# Fitting a helical minibinder to an archaeal SRPBCC family protein

A tryptophan, with its broad indole ring, marks the site on this archaeal SRPBCC family protein. It sits in a loop, with charged strand residues and a partly hydrophobic helical surface nearby. The binder has 81 residues and three helices.

Target sequence: MASFKVFGAPLKIRYSGFFDWGGLYRLVWDWLQKRQFRVHEKRYKDKPDTPLGSEIEVDVTGEREVTEYYKYKVAVSYHLWESKEVPVIIKGKQGRRMRGRIHISIEGEVITDWQGRFKKNGLYKAMGEFLDKVILKYDRNIKYIDPLDKDLHRLEAEIKKFLKMETQASSVG

Starting binder: DEPPSLGEVELMARFFRKVLPLVARLERGDYSARDELLEAIREFFKEVDRQFPDYEPPYDPDMSEEDREYARRLRREHREQ

The predicted pose of the binder on its target:
């Protein structure tokens, strides 16, 4: 089993202001589920109130076996700083939004030999390494890495759009 | 730890003889070879499962239970054909 990162550095989104945190979380979760990933919340940390607000850390992963050899893995990490839920006016109605600072990180991986078929002994391991590094290099990049790269950039754009709409819809409090 | 049998070595050699021309085709821009390469890997797994029905990959504690069950089902299906 070998892992090949889609990005040299994670895609990053930073936002400060008012946002629908629950809506954002569901947007990403639903985006992954619609593309047939198995989605798990891997980590949730809530550091209770400081004078400036809470610090929240959430890690979400999606996994999808694409073939008998290739698997996709996506990781979306959220980090909220100085965050507090506040009442706001949304299109003339009272609602609630998170006010704070959020950092979102998106990573993608293509995993080879997810079944572990080439782990039996030294010969199998050598065969698997040669397969990954020499034989499958172009196939992996073009058919698996590049399409996942494009899909994750679409997710990034959806998140940015969601946060931009929150800015336009919210009344400043 | 256990050396491969002669049958395993022959199967591996046959697999690489099949896939190396596909790599050459891909390098020349014949992208139809991509699906053939995936199929060659799939057929190799089928041949391993049929010829060596007691073979199982080593236990991997980092592999999810869902993946372990899916992998076992694939091996079973290959053996039943």
């Amino acid at each position: 089993m070998a892992s090949f990162k889609v990005f040299g550095a994670p895609l990053k989104i930073r936002y400060s202001g008012f946002f629908d945190w629950g809506g954002l979380y569901r947007l990403v979760w639903d985006w992954l589920q619609k593309r047939q990933f198995r989605v798990h919340e891997k980590r949730y940390k809530d550091k209770p109130d400081t004078p400036l607000g809470s610090e929240i850390e959430v890690d979400v992963t999606g996994e999808r076996e694409v073939t008998e050899y290739y698997k996709y893995k996506v990781a979306v990490s959220y980090h909220l700083w100085e965050s507090k839920e506040v009442p706001v006016i949304i299109k003339g109605k009272q609602g609630r939004r998170m006010r704070g600072r959020i950092h979102i990180s998106i990573e993608g991986e293509v995993i080879t030999d997810w079944q572990g078929r080439f782990k039996k002994n030294g010969l199998y391991k050598a065969m698997g390494e040669f397969l990954d590094k020499v034989i499958l290099k172009y196939d992996r990049n073009i058919k698996y890495i590049d399409p996942l790269d494009k899909d994750l950039h679409r997710l990034e754009a959806e998140i940015k759009k969601f946060l931009k709409m929150e800015t336009q819809a919210s009344s400043v409090g | 730890d256990e050396p491969p049998s002669l049958g395993e070595v022959e199967l591996m050699a046959r697999f690489f003889r099949k896939v190396l021309p596909l790599v050459a085709r891909l390098e020349r821009g014949d992208y139809s070879a991509r699906d053939e390469l995936l199929e060659a890997i799939r057929e190799f797994f089928k041949e391993v499962d049929r010829q060596f029905p007691d073979y199982e990959p080593p236990y991997d504690p980092d592999m999810s239970e869902e993946d372990r069950e899916y992998a076992r089902r694939l091996r079973r299906e290959h053996r039943e054909q």

Every structure and outcome here reflects a computed view of the interface, and none is a laboratory measurement. Each round makes one or more swaps in the working design, the best binder so far, and is judged against it.

## The binder's N-terminus

Round 1 makes p.Pro4Val, which appears to boost predicted binding. Both residues rest against target Leu123 from the binder's opening loop. Elsewhere, binder Glu2 now packs on target Lys120, and binder Phe44 on target Tyr124. Valine may free the backbone to settle while keeping a hydrophobic contact. It enters the working design.

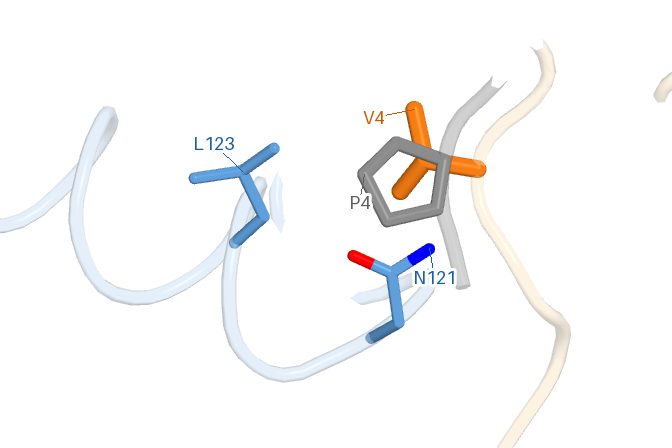
The p.Pro4Val swap beside target Asn121 and Leu123, with the old side chain gray, the new one orange and target residues blue. These views use one predicted model apiece and draw its polar contacts as dashes; the text counts only contacts that most of the models share.

For p.Glu2Ser in round 2, the computed verdict is neutral. Like glutamate, serine touches target Lys120 and shares a backbone hydrogen bond with target Asn121. A bond made through the main chain probably asks little of the side chain. Glu2 stays.

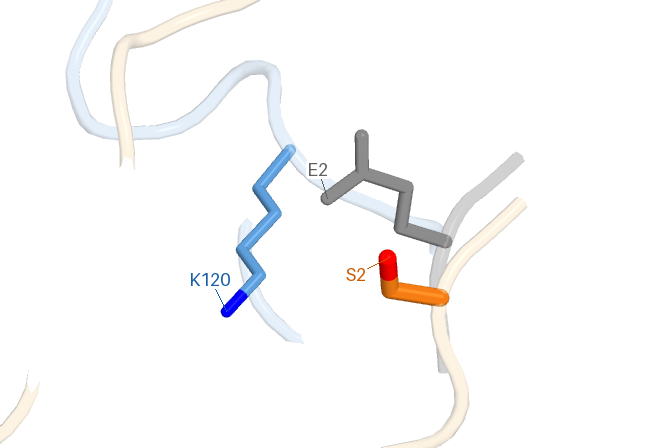
The p.Glu2Ser swap with target Lys120.

## The second and third helices

In round 3, the predicted consequence of p.Phe44Glu is weakened binding. From the second helix, phenylalanine packs against target Phe118, Tyr124 and Met127, whereas glutamate finds no stable partner. A carboxylate is costly to strip of water and likely suits this oily patch poorly. The swap is dropped.

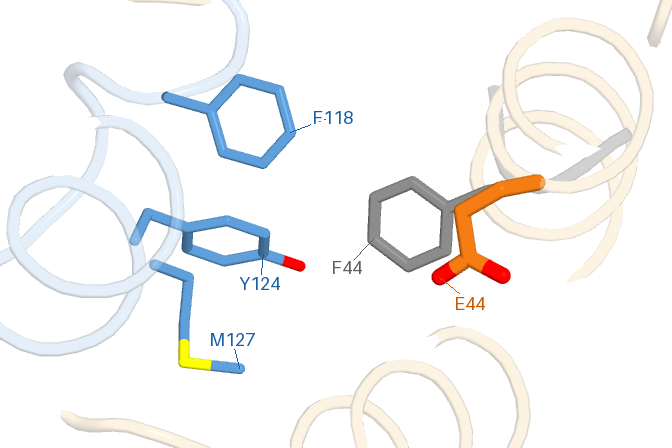
The p.Phe44Glu swap with target Phe118, Tyr124 and Met127.

Round 4 tries p.Leu74Lys, which appears to compromise binding in the model. Leucine, in the third helix, lies against target Glu68 and Trp114. Lysine keeps only the tryptophan, forms no salt bridge with the glutamate, and the binder shifts position. A compact hydrophobic side chain seems the better fit, and Leu74 remains.

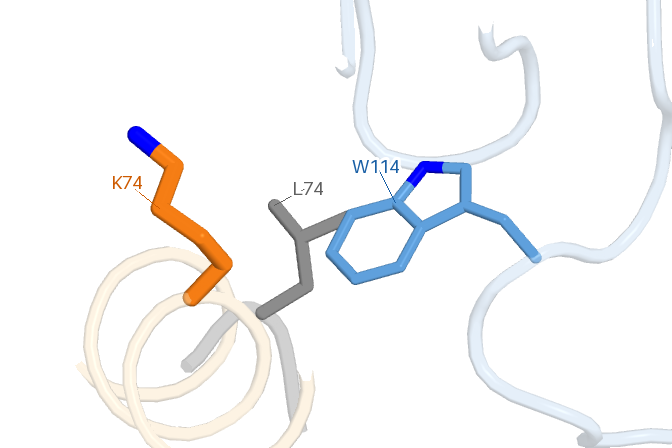
The p.Leu74Lys swap with target Trp114, the old binder overlaid on the new pose.

Looking at p.Arg34Phe in round 5, the predicted verdict is favorable. Arginine, in the second helix, packs on target Asp139 and Ile142. Phenylalanine keeps these and adds target Tyr138 and Lys143, while binder Leu20, Leu26 and Glu27 gain contacts along the same helical surface. The broader packing apparently outweighs a lost salt bridge between binder Asp35 and target Lys143. Phe34 is carried forward.

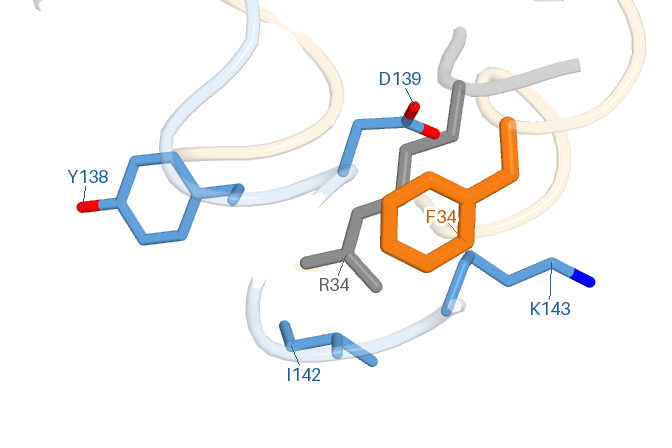
The p.Arg34Phe swap with target Tyr138, Asp139, Ile142 and Lys143.

The computed consequence of p.Tyr70Lys in round 6 is greatly weakened binding. Tyrosine, in the third helix, packs on target Glu65 and Trp114. Lysine touches both and even forms a salt bridge with Glu65. An exposed ion pair is probably poor compensation for a broad ring against the indole. Tyr70 is retained.

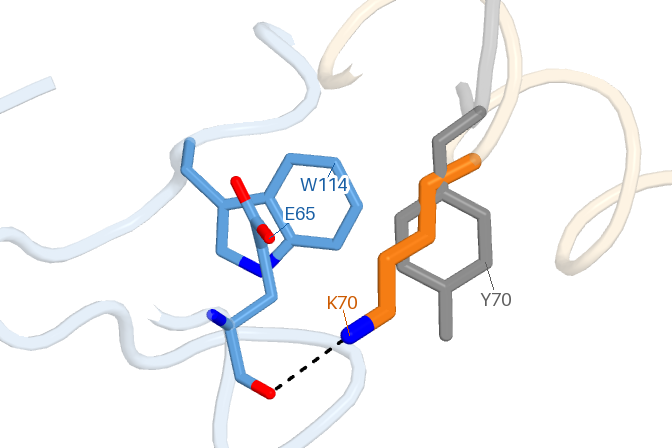
The p.Tyr70Lys swap with target Glu65 and Trp114.

## Polar contacts at the target's loop and strands

Round 7 combines p.Glu8Asp + p.Asp67Ser, and the pair appears to improve predicted binding. In the first helix, the shorter Asp8 keeps glutamate's salt bridge to target Lys120 and hydrogen bond to target Tyr124, and adds a hydrogen bond to target Asn121. In the third helix, Asp67 forms salt bridges with target Arg38 and Lys71 but lies near the like charges of target Glu63 and Glu65. Serine instead hydrogen-bonds to Arg38 and Glu65. Both swaps join the working design, although this round cannot divide the credit.

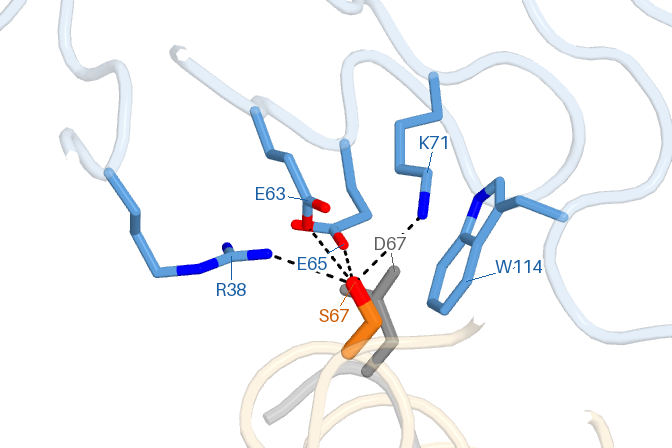
The p.Asp67Ser swap with target Arg38, Glu63, Glu65, Lys71 and Trp114.

For the reversal p.Ser67Asp in round 8, the modelled verdict is neutral. The salt bridges to target Arg38 and Lys71 return, along with the nearby like charges, and these effects may roughly cancel. Since Asp8 is still present, it becomes the likelier source of the previous gain. The working design keeps Ser67.

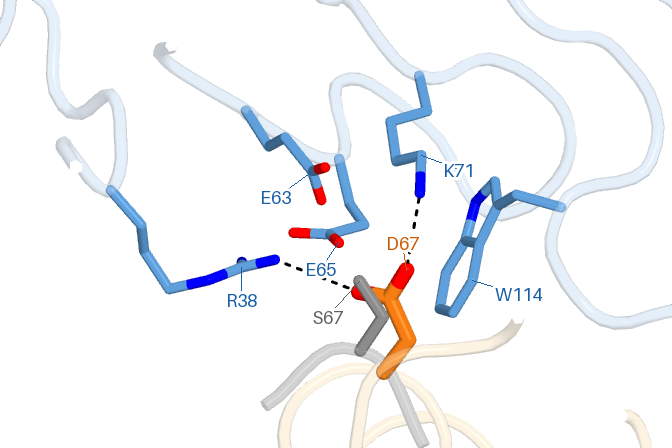
The p.Ser67Asp swap with target Arg38, Glu63, Glu65, Lys71 and Trp114.

In round 9, the expected consequence of p.Tyr55Glu is preserved binding. Tyrosine, in the binder's long loop, packs on target Lys120 and hydrogen-bonds to its backbone. Glutamate keeps the packing and trades the hydrogen bond for a salt bridge, while binder Glu2 loses its own bridge to that lysine. The exchange seems even, and Tyr55 stays.

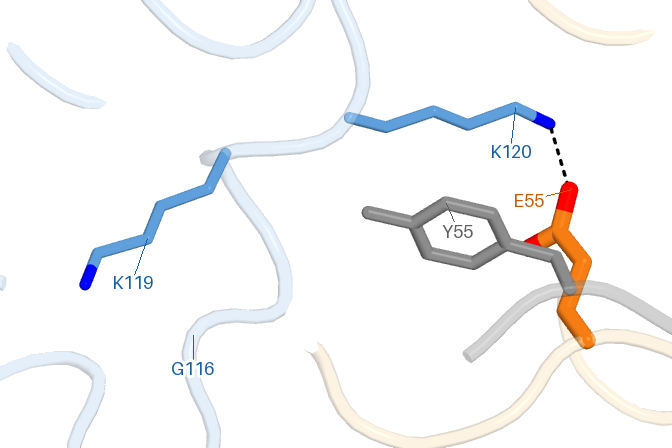
The p.Tyr55Glu swap with target Gly116, Lys119 and Lys120.

Round 10 pairs p.Glu2Ala + p.Tyr55Trp, which together appear neutral in the prediction. Alanine gives up the salt bridge to target Lys120 but keeps the main-chain hydrogen bond with it. Tryptophan loses tyrosine's hydrogen bond and packs on target Arg117 as well as Lys120. Both positions again seem permissive, and neither swap is adopted.

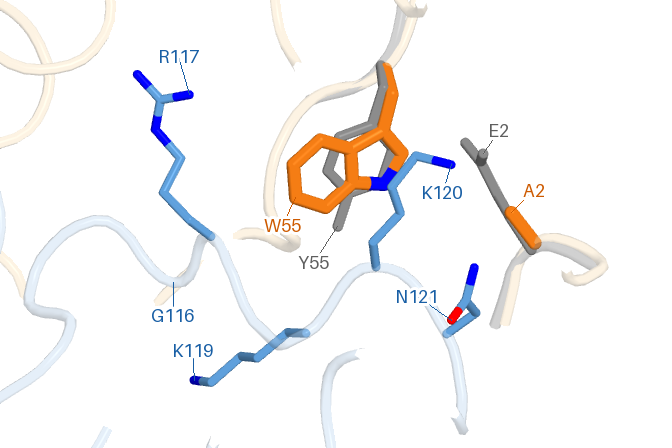
The p.Glu2Ala + p.Tyr55Trp swaps with target Gly116, Arg117, Lys119, Lys120 and Asn121.

## Around the target's Gln115, Arg117 and Phe118

Looking at p.Val9Ile + p.His78Arg in round 11, the predicted verdict is strongly unfavorable. Valine and isoleucine alike only graze target Leu123 from the first helix. In the third helix, histidine brushes target Glu68 and Arg117, whereas arginine forms a salt bridge with Glu68 and brings its positive charge close to Arg117. Repulsion may contribute, as may altered packing around the bulkier isoleucine, but neither swap is tested alone. Both are discarded.

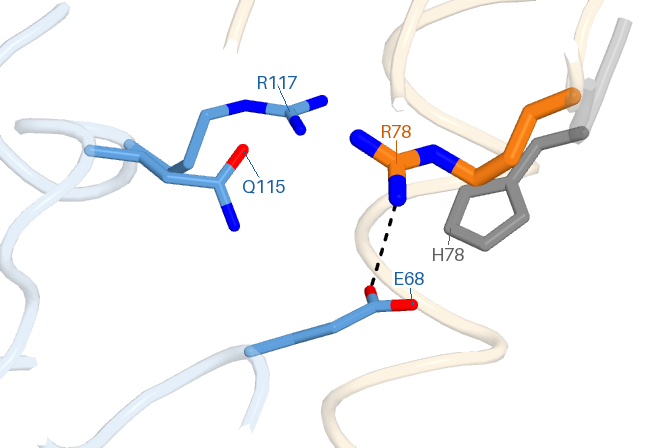
The p.His78Arg swap with target Glu68, Gln115 and Arg117.

The modelled consequence of p.Phe45Tyr in round 12 is weakened binding. From the second helix, phenylalanine nestles among target Glu68, Tyr69, Arg117 and Phe118. Tyrosine hydrogen-bonds to target Asp113 and touches target Gln115, but loses Glu68. Making room for the hydroxyl may displace a ring that already fits well. Phe45 remains.

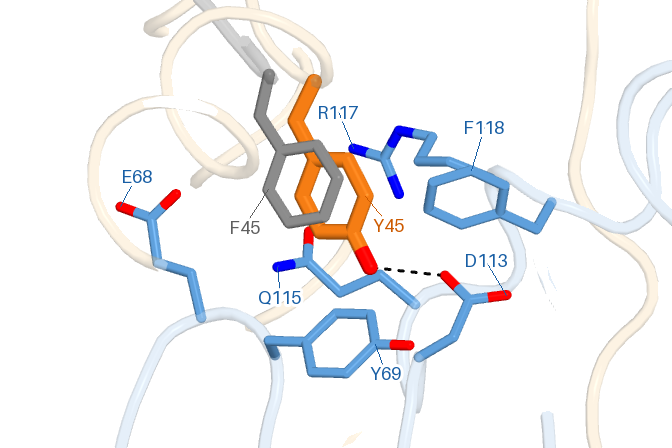
The p.Phe45Tyr swap with target Glu68, Tyr69, Asp113, Gln115, Arg117 and Phe118.

Round 13 makes p.Met63Gln, which appears to leave predicted binding about the same. Methionine, in the long loop, packs on target Gln115, while glutamine hydrogen-bonds to the backbone of target Trp114. One modest contact seems to replace another, and the working design is unchanged.

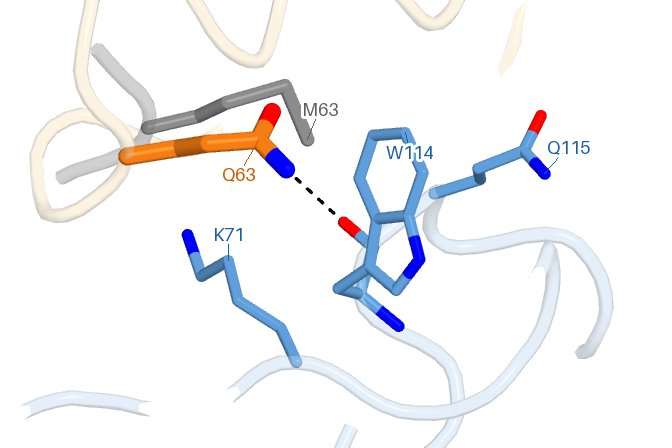
The p.Met63Gln swap with target Lys71, Trp114 and Gln115.

For p.Phe44Leu + p.Arg75Glu in round 14, the computed verdict is unfavorable. Leucine preserves phenylalanine's contact with target Phe118. Arg75, in the third helix, packs on target Arg117 despite their like charges, and glutamate loses that contact without forming a salt bridge. The smaller side chain at 44, the lost packing at 75 or both could be responsible. Neither is kept.

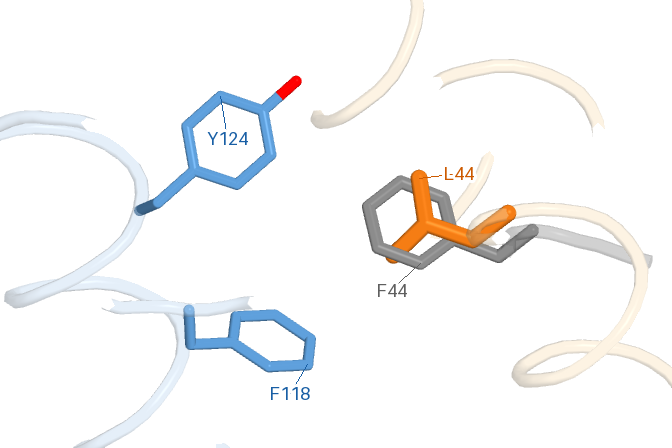
The p.Phe44Leu swap with target Phe118 and Tyr124.

## The edges of the interface

In round 15, the predicted consequence of p.Asp1Leu is preserved binding. Aspartate touches target Asn121 and forms a salt bridge with target Lys125, whereas leucine only skims target Gly122 and Lys125. An ion pair at an exposed chain end probably contributes little. Asp1 stays.

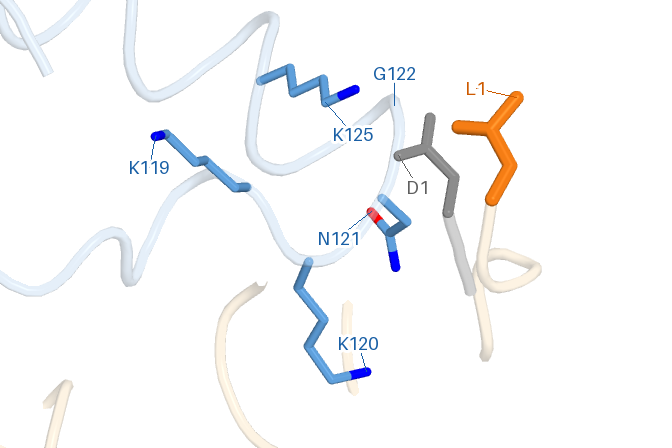
The p.Asp1Leu swap with target Lys119, Lys120, Asn121, Gly122 and Lys125.

Round 16 introduces p.Met63Glu + p.Ser67Glu, which appear to compromise predicted binding severely. At binder position 63, glutamate loses methionine's packing on target Gln115 and finds no lasting replacement. At 67, it exchanges serine's hydrogen bonds and Trp114 contact for a salt bridge to target Arg38, while pressing on target Glu63 and approaching Glu65. Aspartate is tolerated at 67, so charge there is not a sufficient explanation. The longer side chain or the added acid at 63 may matter, but the round cannot separate them. Both swaps are dropped.

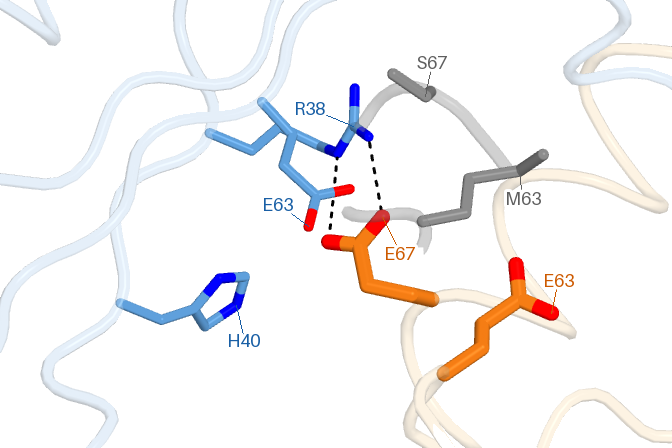
The p.Met63Glu + p.Ser67Glu swaps with target Arg38, His40 and Glu63, the old binder overlaid on the new pose.

## The whole interface

The best design overall carries p.Pro4Val + p.Glu8Asp + p.Arg34Phe + p.Asp67Ser. Its predicted binding is far better than that of the starting binder, and its interface is modelled with confidence.

Final binder: DEPVSLGDVELMARFFRKVLPLVARLERGDYSAFDELLEAIREFFKEVDRQFPDYEPPYDPDMSEESREYARRLRREHREQ

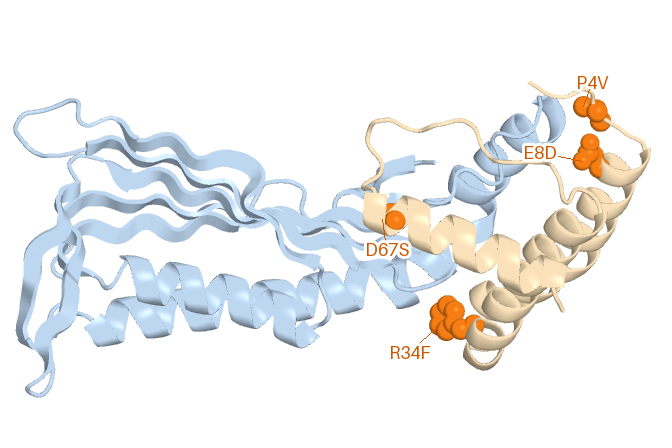
The final complex, with the target pale blue, the binder pale orange and side chains that differ from the start shown as orange spheres.

The predictions favor aromatic and hydrophobic packing at the main contact points. Target Trp114 is best met by tyrosine at binder position 70 and leucine at 74. The region around target Phe118 suits phenylalanines at 44 and 45, and the helical surface around target Ile142 suits another at 34. Valine is preferred to proline at 4, beside target Leu123.

Among polar contacts, the predictions favor short side chains: probably aspartate at binder position 8, facing target Lys120, Asn121 and Tyr124, and either serine or aspartate at 67. Binder positions 1, 2 and 55 tolerate varied chemistry, and 63 accepts methionine or glutamine.

They disfavor glutamate at binder position 44, lysine at 70 or 74, and an added hydroxyl at 45. The combinations Ile9 with Arg78, Leu44 with Glu75, and Glu63 with Glu67 are also best avoided. In these models, a new salt bridge is no reason to give up a well-packed ring.